The binder covers an acidic patch on a DUF4259 domain-containing protein from Actinomycetes. Aspartates and glutamates from several helices and loops gather there around a tyrosine, a leucine and the first residues of the chain. All poses and rankings described here come from structure prediction, and none has been measured.

Target sequence: MGAWDFGPFDNDSAADWCGDLQDAEPARRVELIRDTLTAVLHEGEYLDSHEGSAAVAAAAVIASQLPSGSPLTSAYAPDFLTGGGTLDIPADLPALALRALDRVAGDDSEWRDLWEDGLPKALTALQPVREALRSAAG

Starting binder, a helical miniprotein of 87 residues: SNKILREAMELIAEAREAVKRGEKRGGSQKLKQINKRLKKTNDPEIIRIILKEAEEVMDLAKDEYEKKHLRVMVKRILELLEEKENQ

Structure prediction before any mutation:
């Protein structure tokens, strides 16, 4: 994971994933986001922190594109989004992202375990993302 | 039981070599495989043996990123030992 702060983009795995999203063909970016979220939901055993961190970043990206969310300001977020670009978020993605966040923050998750004493701060950093997603999921 | 101990010891040896080489996450990925194997035994003595070996691998690591990942995996082995001792 390689974290330097508690935010959804404040680690090496999240930054790498944002680079992948930036480099993807624009028409395939929503597909990449969906694939990232479904990958963590399909892990029935111990979830790797690289996949977990990518799903957290994907959830934050979705949230930033919702009326209930806030724009991305991190230097490590995808450049096309911080530069004023947008994504057209399918109606089912907010609920999918909430399920993915629950999986990543839950048991058998390297993302959860690696925070150690810092877990409360990491969970607090996700609350605005969760709130935005909940508003959109109904 | 002897198969689980043998396989876990082979993975320990691989983890030790990966840490010595400075491979990013090489040691901790092997400890993940060890955790999976150890869930299949009810013999806490096997888990105790592997826990000591895993702690030595963790102590060998000089890179703080790798040491943190190893510490998390060692903690999971300890939790598994505590679970099996309470059954």
């Amino acid at each position: 994971m390689g974290a330097w702060d508690f935010g959804p983009f404040d680690n090496d795995s999240a930054a790498d994933w944002c680079g992948d999203l930036q480099d993807a063909e624009p028409a395939r970016r929503v597909e990449l986001i969906r694939d990232t979220l479904t990958a963590v939901l399909h892990e029935g055993e111990y979830l790797d922190s690289h996949e977990g961190s990518a799903a957290v970043a994907a959830a934050a990206v979705i949230a930033s594109q919702l009326p209930s969310g806030s724009p991305l300001t991190s230097a490590y977020a995808p450049d096309f989004l911080t530069g004023g670009g947008t994504l057209d978020i399918p109606a089912d993605l907010p609920a999918l992202a909430l399920r993915a966040l629950d999986r990543v923050a839950g048991d058998d998750s390297e993302w959860r375990d690696l925070w150690e004493d810092g877990l409360p701060k990491a969970l607090t950093a996700l609350q605005p993302v969760r709130e935005a997603l909940r508003s959109a999921a109904g | 039981s002897n198969k689980i101990l043998r396989e876990a010891m082979e993975l320990i040896a691989e983890a030790r070599e990966a840490v010595k080489r400075g491979e990013k996450r090489g040691g901790s990925q092997k400890l993940k495989q060890i955790n999976k194997r150890l869930k299949k035994t009810n013999d806490p003595e096997i888990i105790r043996i592997i826990l000591k070996e895993a702690e030595e691998v963790m102590d060998l690591a000089k890179d703080e990123y790798e040491k943190k990942h190893l510490r998390v995996m060692v903690k999971r082995i300890l939790e598994l030992l505590e679970e099996k001792e309470n059954q």

The binder faces the patch with helix 2, helix 4 and a loop. Each design is compared with the parent sequence, meaning the best one so far.

The first design is N35H/H69Y. N35, in helix 2, has no lasting contact, while H69, in helix 4, rests against the target's L114. The pair ranks far higher and becomes the parent sequence. Y69 keeps L114, adds contact with the target's E110 and hydrogen-bonds to the backbone of M1. H35 finds no partner, so the tyrosine's longer reach is the likelier cause, though the swaps arrive together.

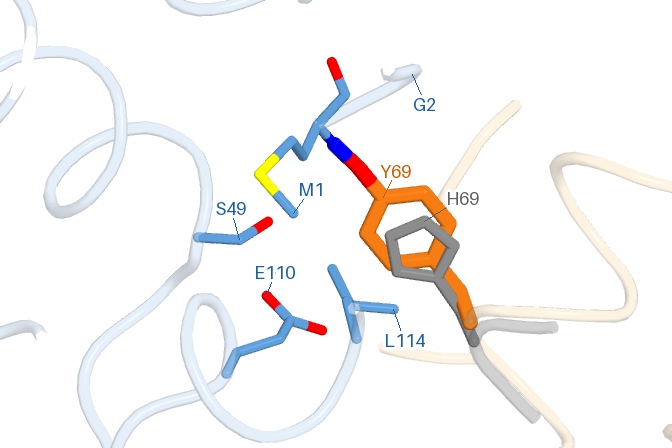
H69Y near the target's M1, E110 and L114, with the old side chain gray, the new one orange and target residues blue. In every panel, a dashed line is a polar contact in that particular model; some don't hold up in repeat predictions, and the text doesn't count them.

Y65L/Y69H/R71H alters helix 4, where Y65 lies against the target's G2, Y69 spans M1, E110 and L114, and R71 forms a salt bridge with E116. It ranks far lower, with no reliable placement on the target. Undoing the tyrosine at 69 plausibly contributes, as may trading arginine for a shorter, mostly neutral histidine.

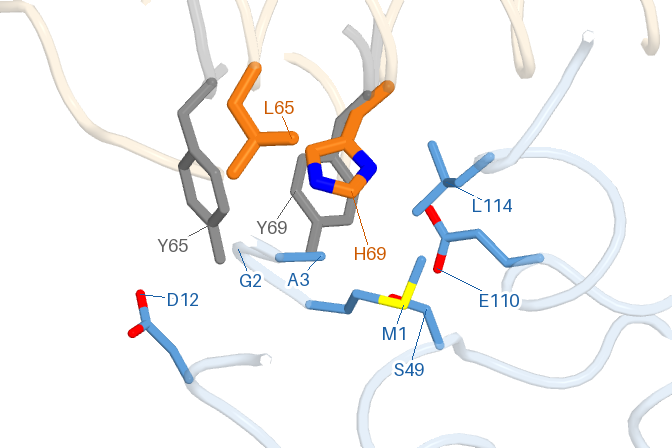
Y69H and Y65L near the target's M1, G2, E110 and L114.

In K30L/Y65E/M73Q, K30 has no steady partner, Y65 touches the target's G2 and M73 leans on its Y46. The result ranks higher, and all three swaps are kept. E65 hydrogen-bonds to the G2 backbone, Q73 only grazes Y46 and E110, and L30 makes no contact. The new bond may outweigh the loss of a salt bridge between the binder's R76 and the target's D108.

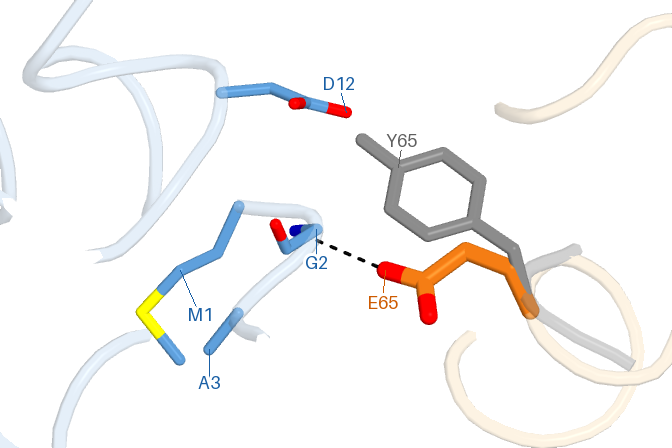
Y65E beside the target's M1, G2, A3 and D12.

Q33E/M58K changes residues in helices 2 and 3, neither in steady contact with the target. This design ranks higher and is carried forward. The new side chains make no lasting contact either, so the interface offers no explanation.

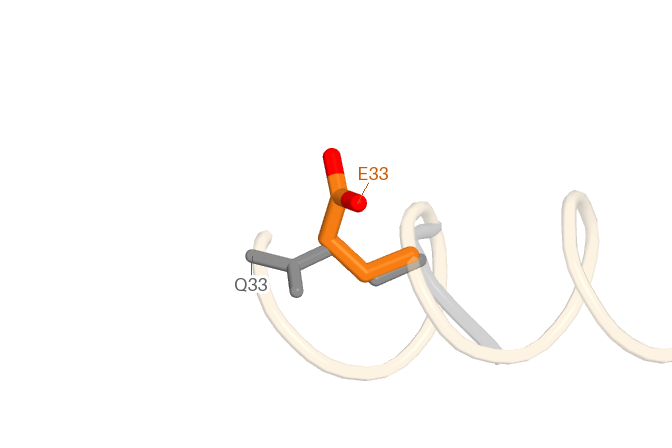
Q33E, with no target residue close enough to draw.

Next comes Q29L/E65Q. In the parent sequence, Q29 of helix 2 hydrogen-bonds to the target's D48, and E65 to the G2 backbone. The ranking falls far lower. L29 has no steady contact, Q65 merely brushes G2, and the binder's K32 loses its salt bridge with E110. Leucine has no polar group to offer D48, and glutamine may accept a backbone hydrogen bond less well than glutamate. Either could matter.

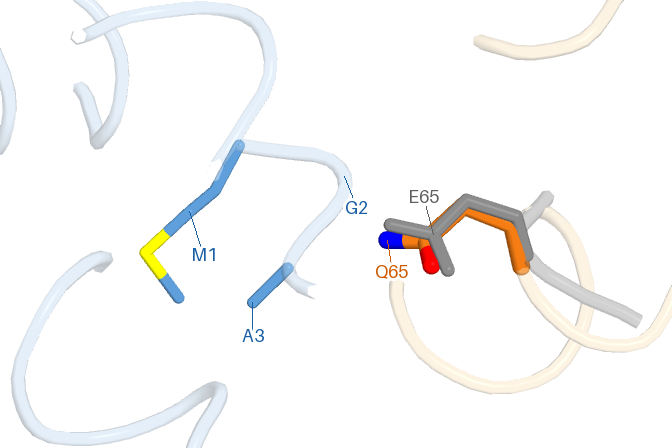
E65Q beside the target's M1, G2 and A3.

S28A removes a hydroxyl from a helix 2 residue with no regular target contact. The design ranks lower. A28 gains no partner, and neighboring Q29 loses its hydrogen bond to the target's D48. The serine may help hold this part of the helix in position.

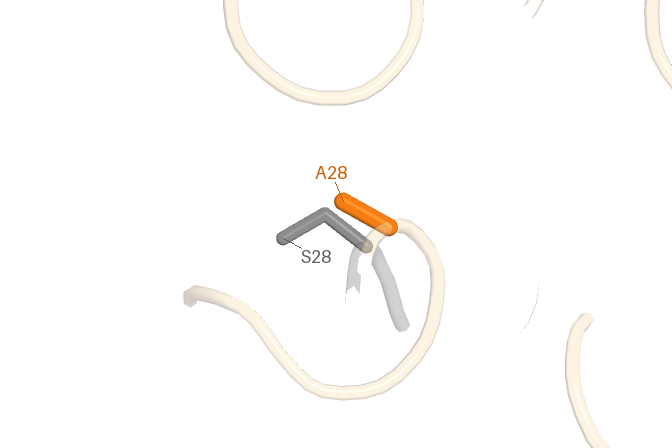
S28A, with no target residue within drawing range.

E79K reverses a charge on helix 4, again at a position without steady target contact. It ranks higher and joins the parent sequence. K79 itself stays unpaired, but the binder's K75, one turn away, gains a salt bridge with the target's E116. Removing the glutamate may free K75, and added positive charge should suit an acidic surface.

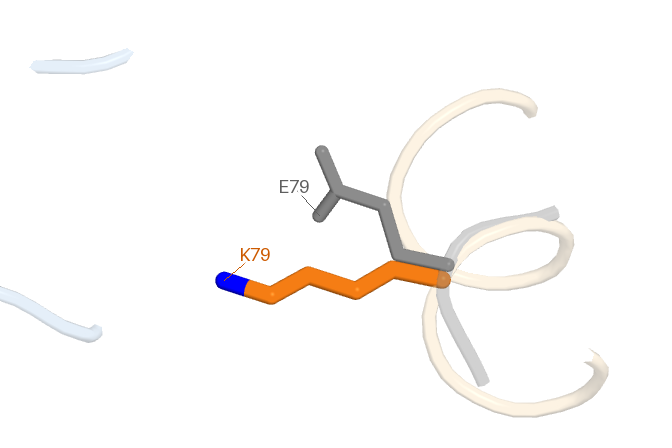
E79K, with no target residue near enough to show.

E65L/R71L/R76Y replaces the helix 4 residues that bond to the target's G2, pair with E116 and lie against Y46, respectively. The design ranks far lower, and the prediction finds no dependable pose. Leucines can supply neither the hydrogen bond nor the salt bridge, and two positive charges disappear, so several causes are possible.

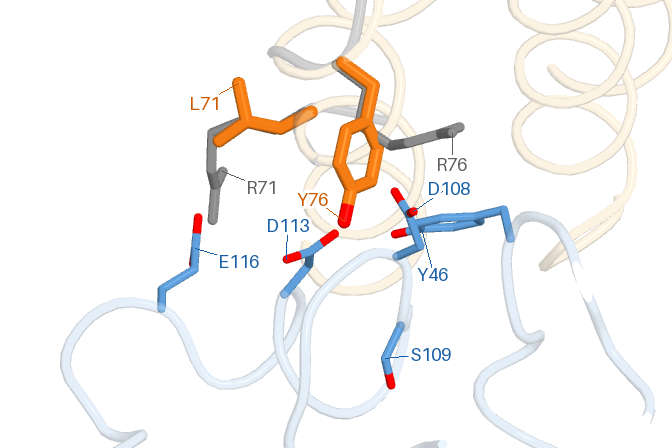
R76Y and R71L, laid onto the parent's pose, near the target's Y46, D113 and E116.

K36R/Q73R/R76Q involves K36, salt-bridged to the target's E45, Q73, lightly touching Y46 and E110, and R76, resting on Y46. Far lower is the ranking here, with the binder's position uncertain. The design gains positive charge overall, which suggests that where the charges sit matters more than their sum.

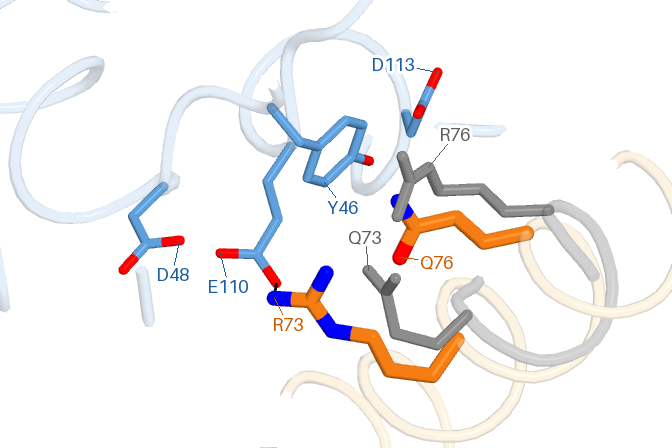
Q73R and R76Q near the target's Y46, D48, E110 and D113.

E65N/K68A/R76M changes the partners of the target's G2 and Y46, along with K68, which lies along L114 and hydrogen-bonds to its backbone. This ranks far lower and yields no trustworthy complex. Alanine lacks both lysine's long stem and its amine, which may be part of the cost.

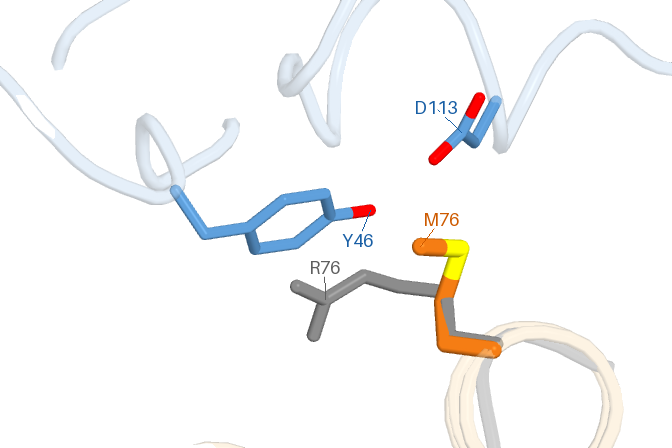
R76M, laid onto the parent's pose, near the target's Y46 and D113.

R25K/K32R exchanges one basic residue for the other at each site. R25, in the loop, pairs with the target's D48, while K32 lies on Y46 and bridges D48 and E110. The exchange ranks lower. K25 only skims M1, R32 keeps Y46 and D48 but loses E110, and the binder's Q29 lets go of D48. Since charge is conserved, side-chain shape probably matters around this aspartate.

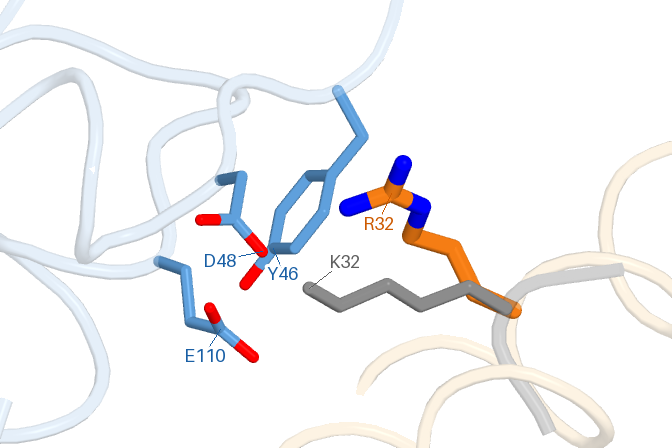
K32R beside the target's Y46, D48 and E110.

With K36N/E65M/Y69H, the swaps fall on the salt bridge to the target's E45, the hydrogen bond to G2, and the tyrosine touching M1, E110 and L114. The design comes out far lower. N36 has no steady partner, M65 touches G2 without bonding, and H69 retains only L114. Nonpolar contact seems a poor substitute for the lost polar links.

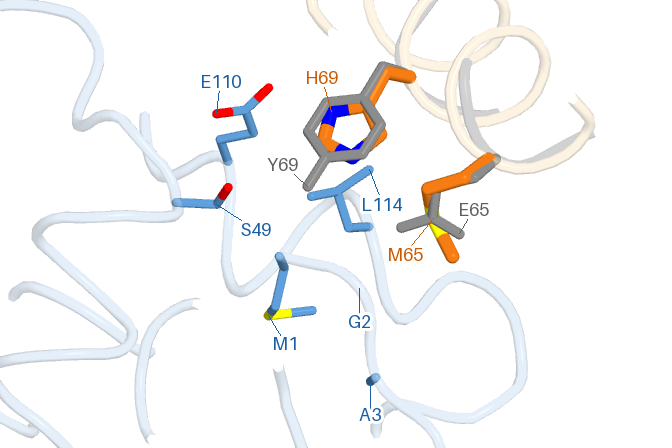
Y69H and E65M near the target's M1, G2, E110 and L114.

Y69W alone puts a larger ring in place of that same tyrosine. It ranks lower. W69 keeps the target's L114 but loses E110 and the M1 hydrogen bond, and a new bond from the binder's Q73 to Y46 does not make up the difference. As histidine also keeps only L114, tyrosine's shape and terminal hydroxyl appear to count for more than an aromatic ring as such.

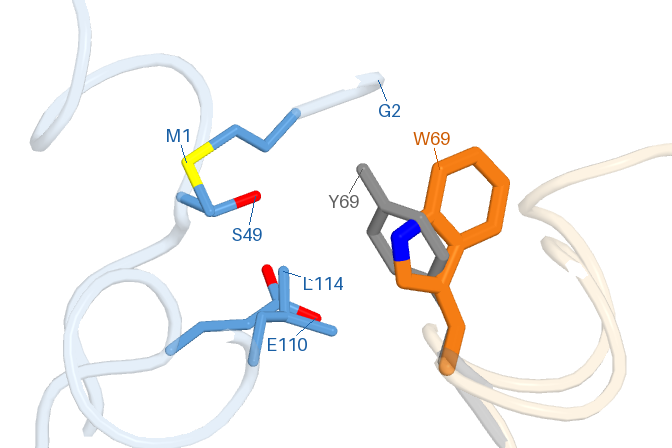
Y69W near the target's M1, E110 and L114.

Y69M/V72Y/R76K combines another swap of the tyrosine with changes to V72, which nestles against the target's D113 and L114, and R76, which rests on Y46. It ranks far lower, and no convincing pose emerges. Methionine lacks the hydroxyl, and a tyrosine at 72 may be too bulky for the valine's space.

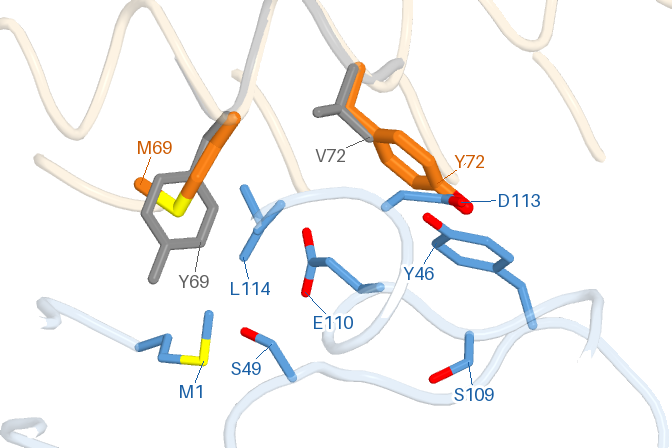
V72Y and Y69M, laid onto the parent's pose, near the target's M1, D113 and L114.

E65V/R71K/R76M returns to the residues that meet the target's G2, E116 and Y46. The outcome is a far lower ranking and an unresolved placement. Lysine preserves the charge at 71, so suspicion falls more on the nonpolar replacements at 65 and 76.

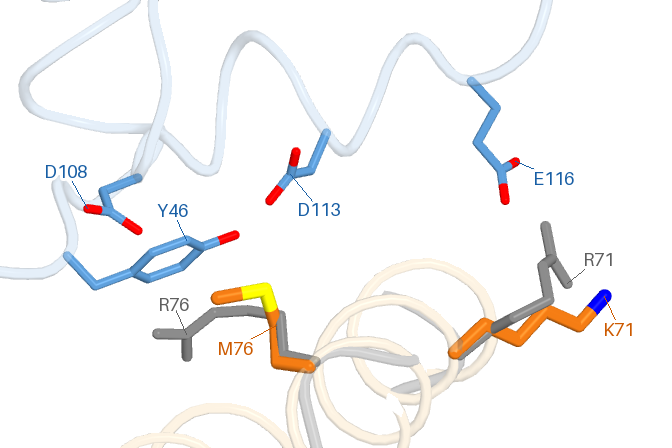
R76M and R71K, laid onto the parent's pose, near the target's Y46, D113 and E116.

In K24Y/R71K/Q73R, loop residue K24 starts out grazing the target's D12, R71 paired with E116, and Q73 at the edge of Y46 and E110. The design ranks far lower despite new contacts. Y24 has no steady partner, but K71 keeps E116, K68 gains it, and Y69 bonds to the G2 backbone. R73 lies on Y46 and bridges D48 and E110, while the binder's K32 loses Y46 and E110 and Q29 loses D48. The arginine seems to compete with helix 2 for the same partners.

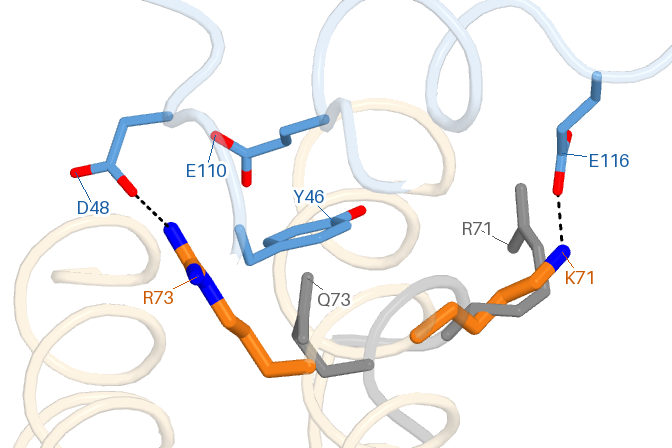
Q73R and R71K near the target's Y46, D48, E110 and E116.

R25H replaces the loop arginine that pairs with the target's D48. It ranks about level with the parent sequence, which stays in place. H25 makes no steady contact, and the binder's Q73 gains a hydrogen bond to Y46. The salt bridge thus looks dispensable or readily offset, hinting that K32R was the costlier half of R25K/K32R.

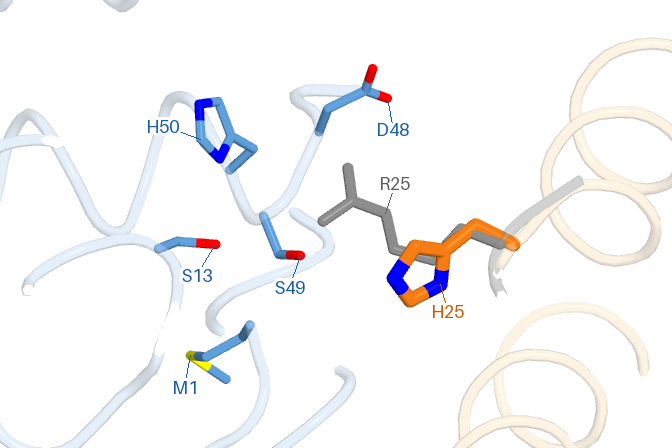
R25H near the target's M1, S13, D48 and H50.

The best design overall is the one completed by E79K, carrying K30L/Q33E/N35H/M58K/Y65E/H69Y/M73Q/E79K. It ranks far higher than the start, and its interface is predicted with confidence.

Final sequence: SNKILREAMELIAEAREAVKRGEKRGGSQLLKEIHKRLKKTNDPEIIRIILKEAEEVKDLAKDEEEKKYLRVQVKRILKLLEEKENQ

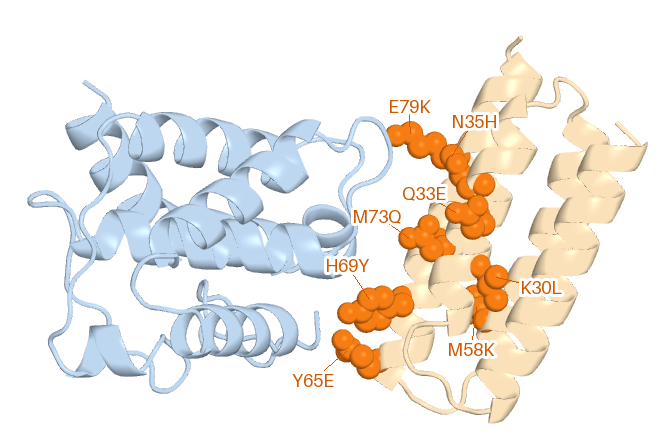
The final complex, with the target pale blue, the binder pale orange and side chains that differ from the start as orange spheres.

The predictions favor a binder that meets this acidic patch with well-placed basic side chains. On helix 2, K32 serves the target's Y46, D48 and E110, K36 pairs with E45, and Q29 hydrogen-bonds to D48, supported perhaps by S28. On helix 4, R71 and K75 pair with E116, lysine is preferred to glutamate at 79, and K68 and a compact V72 cover L114. Every design that replaces the binder's R76, beside Y46, loses its pose, although that swap never comes alone.

At the start of the target's chain, the predictions favor side chains that hydrogen-bond to backbone: tyrosine at binder position 69 for M1 and, less certainly, glutamate at 65 for G2. They disfavor tryptophan at 69 and alanine at 28. On the weaker evidence of combined swaps, they also argue against histidine at 69, arginine at 32 or 73, and nonpolar residues in place of the polar contacts.